The starting design is an 85-residue minibinder that lays a single strand between two stretches of a bacterial carbonic anhydrase, with a helix on either side adding side-chain contacts.

Target: MKPGDAHIIRNAGGIVTDDVLRSVLISHHLLGTQELMIIEHTDCGMLTFSDDDLLERLRQKAGTAVVAPARFFAFRDLEANVREQIEKVRSHPWIPAHFVVRGFIYDVKTGRVREVSA

Starting binder: DDSYEPFRLLFRIILDMLSEDSPFYGWIFLLKPGIRDHLIKALSNLEEVGEEYKKYKRIFKNDKKRRKEPKRIVLKLVYKKFLKN

Here is the predicted structure of the unmutated complex.
């Protein structure tokens, strides 16, 4: 394995945002990557709040004039969220059907990784 | 932040998760052909790394001067065991 054979994007929740899609498209079409692996974990902090709760907290501190970011992508179901991220990539018109997308959950108590079927 | 060495970054991510410094993060790997099996193999060692970290945290739990020693020891073991090539 050599430098440049893999690249890691890290964000809160492992969420396929528009900027992640931008990176995937550049990486696939210009750098030759063929596969995406999404890894989320049990006991993720994104399971502990809702977007509305966080927005309310922030608006109480700084007022209501700020309108962005409008979403934080908190989730209540870890496995369903991984499936949603896989689908965001697979359904994108510029990502070919042969581009491989797989999702995994790391169990922080056992240290084991399992694949999420989608 | 280190996007050029997937095994090193993976082990850093594991240790960050064990230290509770980044409990909100997930990871997205962009892979060239043939890399998946290497990464899956590295991931299969996560349980062992976690157990080693818990062991050294217990050893040093009452040593305020060496609170970071468990992380340093485990990082050396990870480097030696998984990055020897």
């Amino acid at each position: 394995m050599k430098p440049g054979d893999a690249h890691i994007i890290r964000n809160a929740g492992g969420i396929v945002t528009d900027d992640v899609l931008r990176s995937v498209l550049i990486s696939h079409h210009l750098l030759g990557t063929q596969e995406l692996m999404i890894i989320e974990h049990t006991d993720c902090g994104m399971l502990t709040f809702s977007d509305d709760d966080l927005l309310e907290r922030l608006r109480q501190k700084a007022g209501t004039a700020v309108v962005a970011p409008a979403r934080f992508f908190a989730f209540r179901d870890l496995e369903a969220n991984v499936r949603e991220q896989i689908e965001k990539v697979r359904s994108h018109p510029w990502i070919p059907a042969h581009f491989v997308v797989r999702g995994f959950i790391y169990d922080v108590k056992t240290g084991r990784v399992r694949e999420v079927s989608a | 932040d280190d996007s050029y060495e997937p095994f090193r970054l993976l082990f850093r991510i594991i240790l960050d998760m064990l230290s509770e410094d980044s409990p909100f993060y997930g990871w997205i790997f962009l892979l060239k052909p043939g890399i998946r099996d290497h990464l899956i193999k590295a991931l299969s060692n996560l349980e062992e790394v976690g157990e080693e970290y818990k062991k050294y945290k217990r050893i040093f739990k009452n040593d305020k001067k060496r609170r970071k020693e468990p992380k340093r020891i485990v990082l050396k073991l990870v480097y030696k065991k998984f990055l020897k090539n």

All structures and outcomes here are computational predictions, and none comes from an assay. The binder's strand, Y25 to L31, makes backbone hydrogen bonds with target H7, I9 and N11 along one edge and target E35, M37 and I39 along the other. Its first helix rests on target I8, R10 and Y106, and its second runs from target Q34 to V113. Each variant is compared with the parent sequence, the best design up to that point. Substitutions are always in the binder.

D16→P replaces a first-helix aspartate that forms a salt bridge with target R10. Computed binding is essentially unchanged, and the parent sequence stays. Proline only grazes the arginine, which suggests that the salt bridge is dispensable.

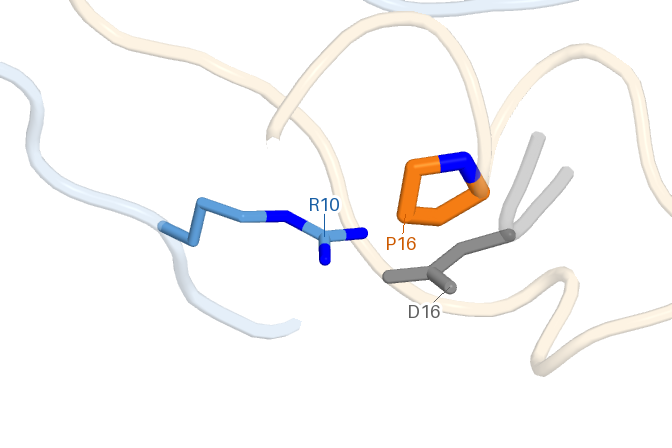
D16→P beside target R10, with the old side chain gray, the new one orange and target residues blue. The close-ups each come from a single predicted structure, whose polar contacts are dashed; a bond that most other predictions lack is treated as absent in the text.

The next variant combines P23→S, W27→Q and I40→E. Loop residue P23 hydrogen-bonds through its backbone to target H41 and G45, W27 lies against target R10, I39 and H41, and I40 in the second helix just reaches target R102. The variant comes out ahead in the prediction and becomes the parent sequence. Serine adds a hydrogen bond to target H41, glutamine keeps the strand pairing with less packing, and glutamate forms a salt bridge with target R102. The new polar contacts may account for the gain, though no substitution is tested alone.

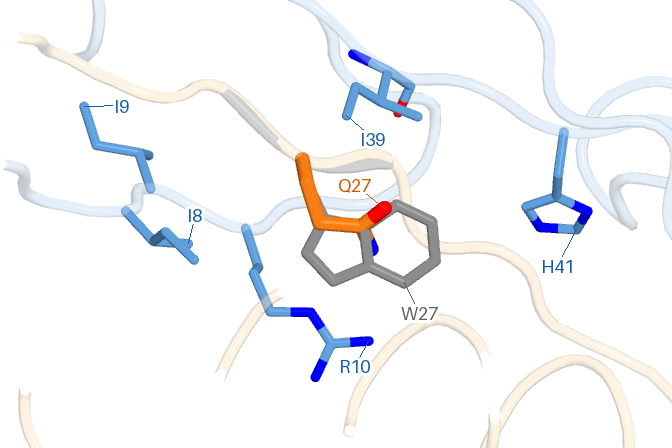
W27→Q with target R10, I39 and H41.

I28→L, E40→G and L43→Y come together. In the strand, I28 sits against target G14, V20 and L36; E40 holds the bridge to target R102, and L43 touches target M37 and F104. Computed binding goes down, so all three are dropped. Tyrosine reaches more of the target, but leucine trades target V20 and L36 for I9 and I38, and glycine gives up the bridge. Either change could be costly, as could glycine's tendency to loosen a helix.

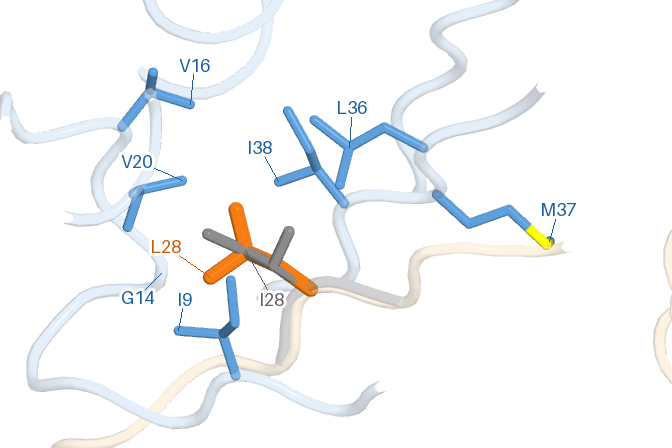
I28→L among target I9, G14, V20, L36 and I38.

G50→H puts a side chain at a second-helix position with no stable target contact. It is predicted to strengthen binding and is carried forward. Histidine hydrogen-bonds to target Y106 and the backbone of target K109, and lies along the target's K109–G111 turn. A ring with polar atoms seems well suited to this surface, offering both packing and hydrogen bonds.

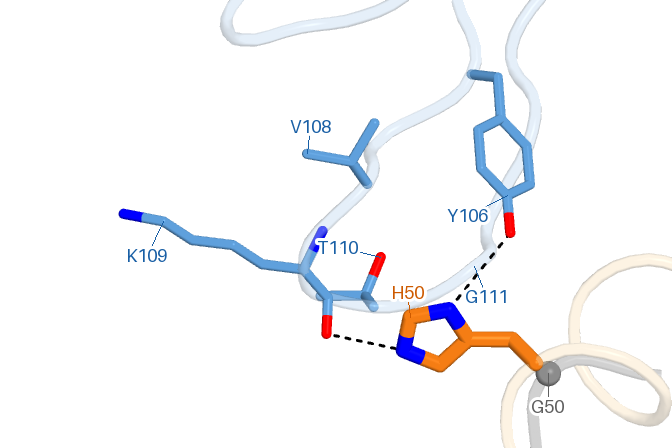
G50→H with target Y106, K109, T110 and G111.

Y4→E alters a residue near the binder's N-terminus that touches target P3. The prediction hardly moves, and the parent sequence is kept. Glutamate finds no lasting partner, so the tyrosine's contact appears to matter little.

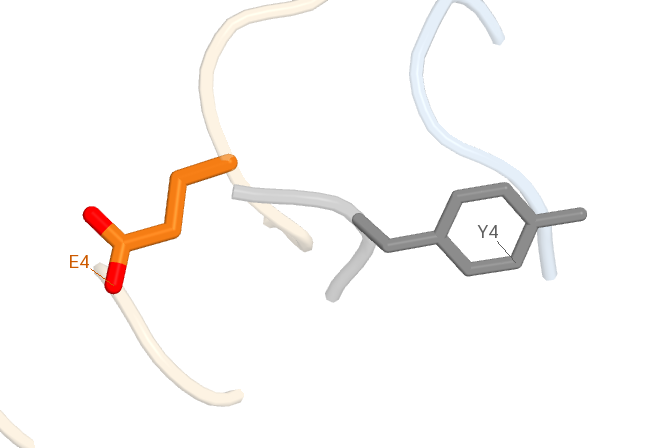
Y4→E, with the old binder laid onto the new pose and no target residue close enough to draw.

L10→W, G26→E and L30→A span the first helix and the strand. L10 brushes target I39, G26 pairs with the backbone of target N11, and L30 nestles among target H7, I9, V24 and L36. This variant is predicted to bind far worse and is discarded. It has no reliable modelled pose, so its contacts cannot be read. Glutamate may not fit where glycine sat, and alanine would remove much of a hydrophobic contact.

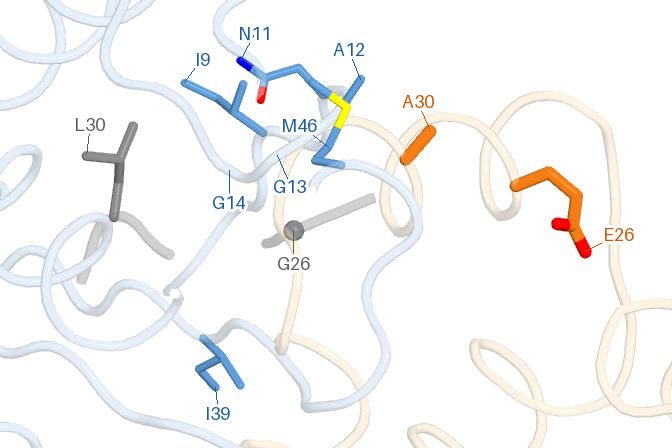
L30→A and G26→E laid onto the earlier design's pose, near target I9, N11, G13 and I39.

L10→W returns with L31→Y and H50→W. L31 ends the strand against target A6, E35 and M37, while H50 bonds to target Y106 and K109. The variant is level with the parent sequence in the prediction and is not adopted. W10 has no persistent contact, Y31 adds a hydrogen bond to target E35, and W50 keeps the turn contacts but loses the bond to target Y106. Gains and losses may cancel. Since W10 is tolerated here, the previous collapse more likely stems from position 26 or 30.

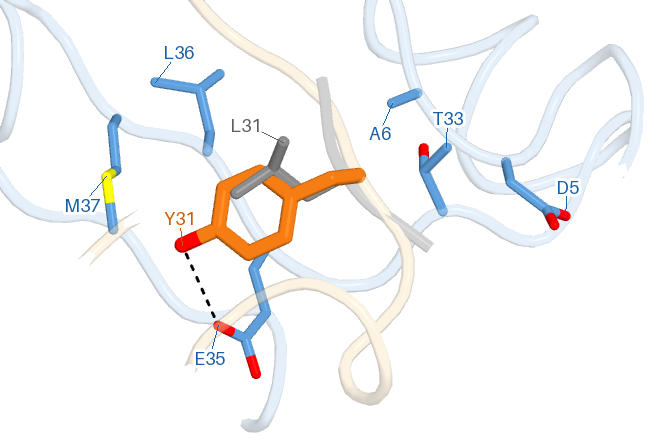
L31→Y with target A6, E35, L36 and M37.

I28→T changes only the strand residue that contacts target V20 and L36. It is predicted to weaken binding and is set aside. Threonine keeps the backbone bond to target I9 but no longer reaches target V20. It is branched like isoleucine, yet smaller and polar, and probably fills this hydrophobic site less well.

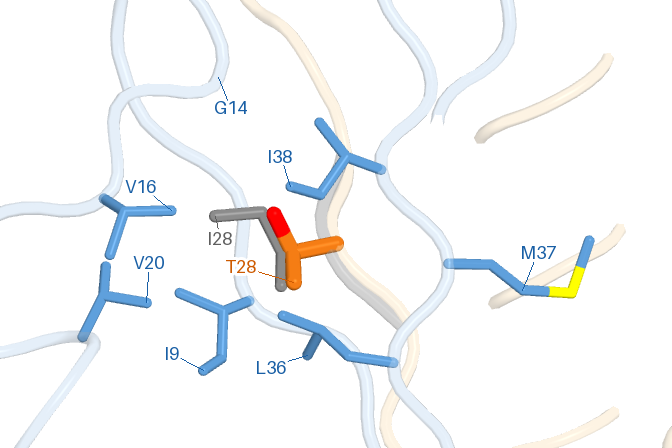
I28→T near target I9, V20 and L36.

S23→L is paired with L46→F. The serine's backbone bonds to target H41 and G45, and L46 in the second helix leans on target Y106 and V113. The pair comes out behind in the prediction and is not kept. L23 loses the bond to target H41, while F46 adds a contact with target G111. The loop may prefer a small residue, or the ring may be too rigid for its site.

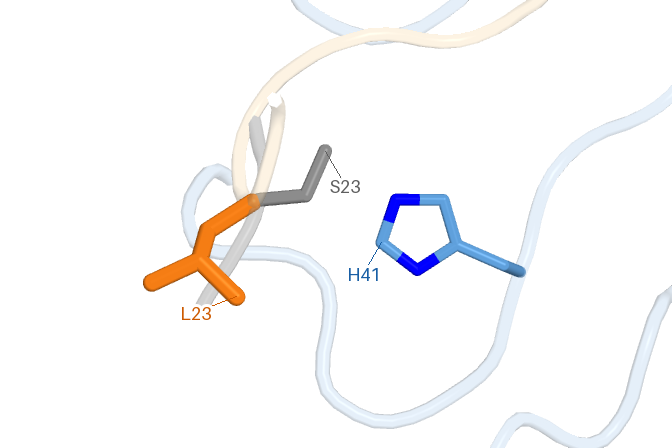
S23→L beside target H41.

M17→L and L46→M exchange residue types between the helices. Both old side chains touch target Y106, with M17 also on target H41 and L46 on target V113. Computed binding goes up, and both join the parent sequence. L17 retains only target Y106, M46 keeps the same partners, and binder E20 now engages target R10 and H41. A better fit around the tyrosine is plausible, but the two effects cannot be separated.

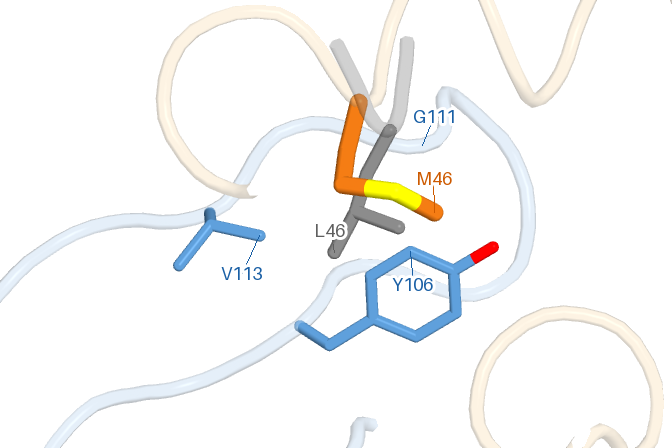
L46→M with target Y106, G111 and V113.

L30→I reshapes the strand side chain lying against target H7, V24, T33 and L36. The variant is predicted to bind worse, so leucine stays. Isoleucine keeps those neighbors and adds target S23 and S27, while binder E20 loses its hold on target R10 and H41. The local contacts do not explain the decline, though branching nearer the backbone may fit less comfortably.

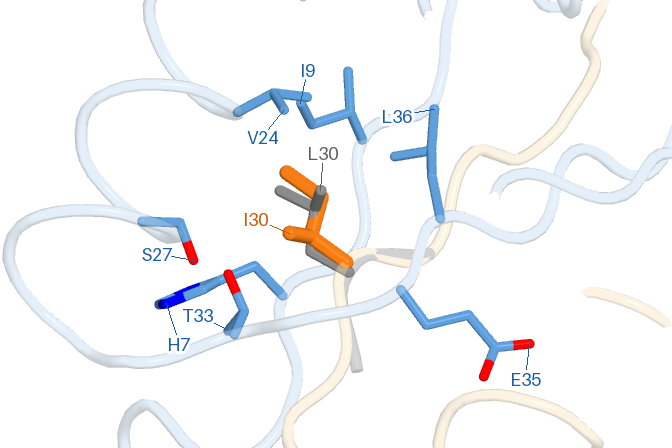
L30→I among target H7, V24, S27, T33 and L36.

E20→A shortens the loop residue that forms a salt bridge with target R10 and contacts target H41. Predicted binding holds steady, leaving the parent sequence in place. Alanine rests on target H41 and Y106, and binder D16 takes over the bridge to the arginine, which may compensate.

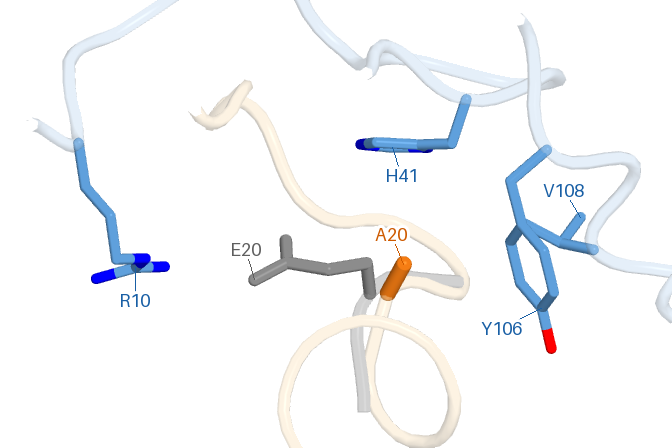
E20→A with target R10, H41, Y106 and V108.

S23→L appears again, with I28→Y. S23 bonds to target H41 and G45, and I28 touches target G14, V20 and L36. Computed binding falls sharply, and neither is retained. L23 keeps both backbone bonds this time. Tyrosine pushes further in and hydrogen-bonds to the backbone of target G14, I15 and V16. Those extra contacts may reflect crowding in a site sized for isoleucine, although L23 could share the blame.

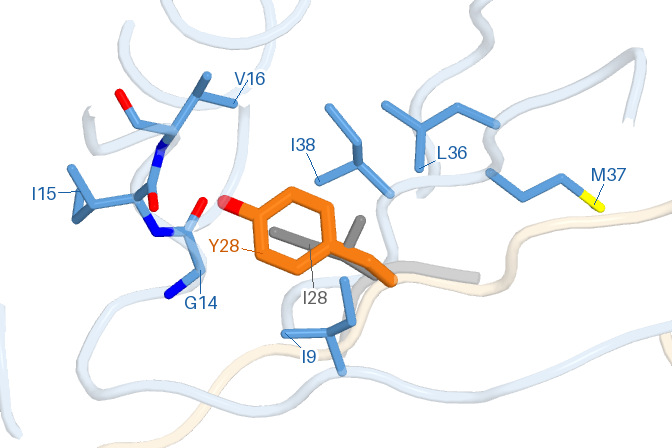
I28→Y among target I9, G14, I15, V16, L36 and I38.

E47→D trims a second-helix glutamate that forms a salt bridge with target R112 and a backbone bond with target G111. There is no real change in computed binding, and glutamate remains. Aspartate loses the bridge but keeps the backbone bond and still touches the arginine, so this charge pair seems to contribute little.

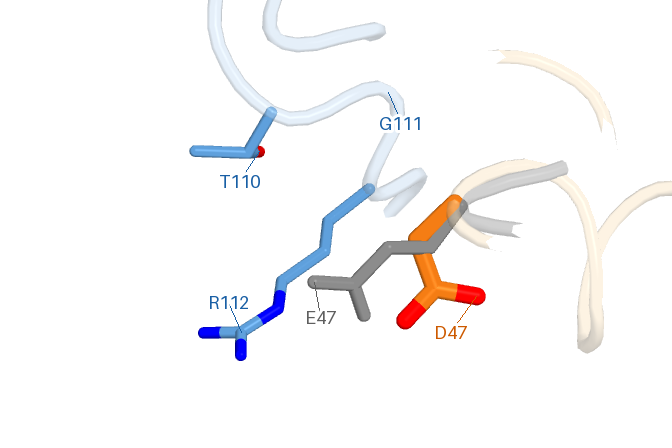
E47→D beside target T110, G111 and R112.

L30→Q makes the strand residue on target H7, V24, T33 and L36 polar. It comes out behind in the prediction and is dropped. Glutamine occupies much the same place, exchanging target T33 for S27, and binder E20 again loses its contacts. An amide is probably a poor match for these largely hydrophobic neighbors. With the isoleucine result, this suggests that both shape and polarity matter.

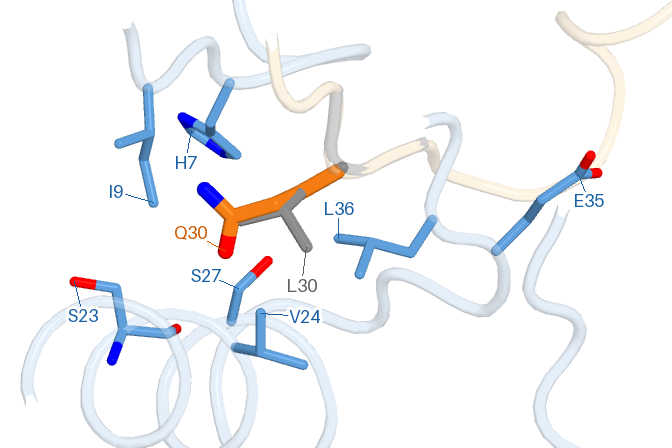
L30→Q among target H7, V24, S27 and L36.

F29→I replaces a strand aromatic spread over target I8, M37 and I39. The substitution is predicted to strengthen binding and enters the parent sequence. Isoleucine keeps the backbone pairing with target M37 but packs only against target I39, and binder D16 bridges to target R10. The contacts offer no clear explanation; isoleucine's preference for strands may help.

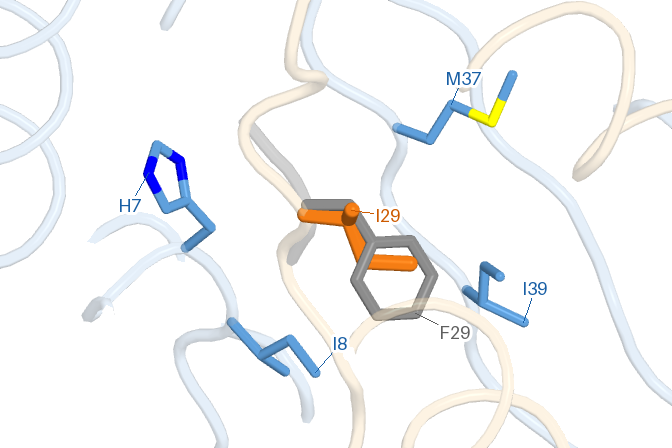
F29→I with target I8, M37 and I39.

L9→I, E20→A and L31→F arrive together. L9 in the first helix touches target H7 and I8, E20 engages target R10 and H41, and L31 lies on target E35 and M37. The variant is predicted to bind better, and all three are carried forward. I9 covers target A6 and I8, A20 sits on target H41 and Y106, and F31 adds packing on target A6 and a backbone bond to target Q34. E20→A was neutral alone on an earlier parent sequence, so closer packing around target A6 is a likelier source of the gain.

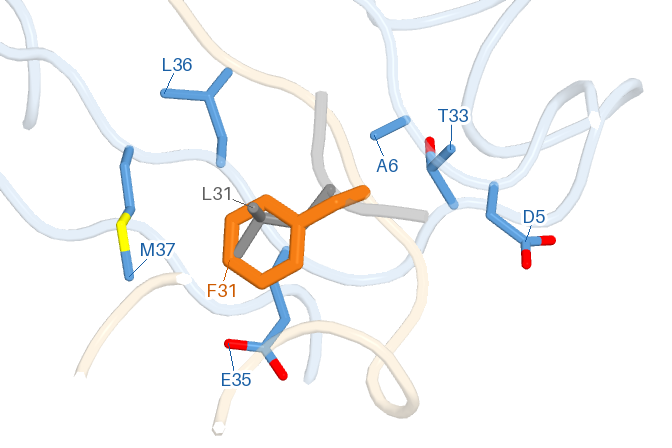
L31→F with target A6, E35 and M37.

P6→I accompanies S23→L and I28→W. P6 skims target M1, S23 bonds to target H41 and G45, and I28 rests on target G14, V20 and L36. Computed binding goes down, and the parent sequence stands. I6 makes no steady contact, L23 preserves the backbone bonds, and tryptophan reaches as far as target V24 and V89. Excess bulk at position 28 is again a plausible cause, though again confounded with L23.

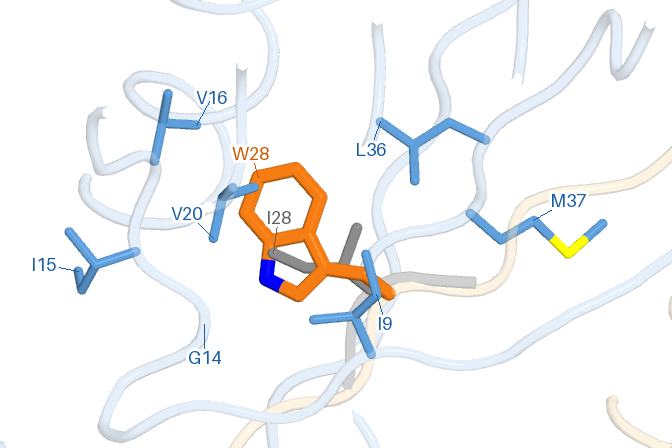
I28→W among target I9, G14, I15, V16, V20 and L36.

D2→R, L30→I and L39→F form another combination. D2 has no stable partner, L30 sits on target H7, V24, T33 and L36, and L39 in the second helix touches target M37. The prediction is about even, so none is adopted. R2 stays free, I30 adds target S27, and F39 adds target A6. The phenylalanine may offset the cost seen earlier for L30→I, or that cost may depend on the surrounding sequence.

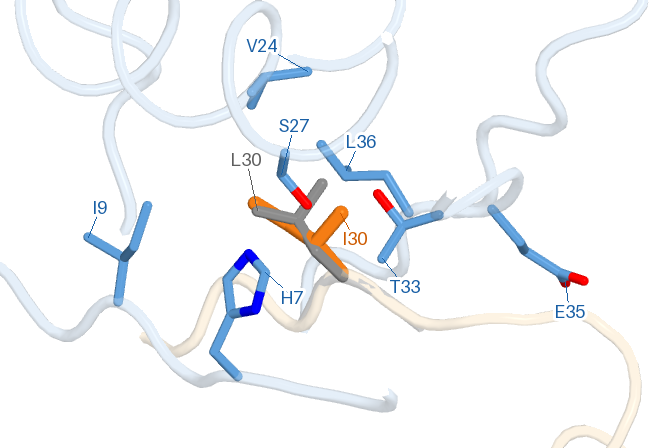
L30→I among target H7, V24, S27, T33 and L36.

The best design overall carries L9→I, M17→L, E20→A, P23→S, W27→Q, F29→I, L31→F, I40→E, L46→M and G50→H. It is predicted to bind far better than the starting design, with a confidently modelled interface.

Final binder: DDSYEPFRILFRIILDLLSADSSFYGQIILFKPGIRDHLEKALSNMEEVHEEYKKYKRIFKNDKKRRKEPKRIVLKLVYKKFLKN

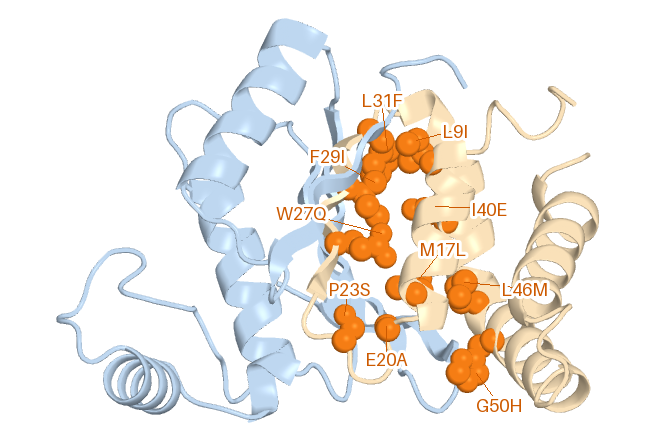
The final complex, with the target pale blue, the binder pale orange and side chains that differ from the start shown as orange spheres.

The predictions favor a binder whose strand, positions 25 to 31, pairs with the target backbone on both edges. They prefer medium-sized hydrophobic side chains at its center: I28 against target V20 and L36, I29 against target I39, and L30 against target V24 and L36. Position 31 accepts an aromatic ring near target A6 and M37. Around target Y106, the favored binder residues are L17, M46 and especially H50, which supplies hydrogen bonds to the tyrosine and the neighboring turn. Binder E40 opposite target R102 belongs to a favorable combination, whereas individual salt bridges to target R10 and R112 look expendable.

The predictions argue against polar residues at binder positions 28 and 30 and, less cleanly, against large aromatics at 28 or leucine at 23. G26 is best left alone, since its only replacement came in a variant with no reliable pose. At positions 28 and 30, touching more of the target never brings a predicted gain, so a side chain that fits is a better choice than one that reaches further.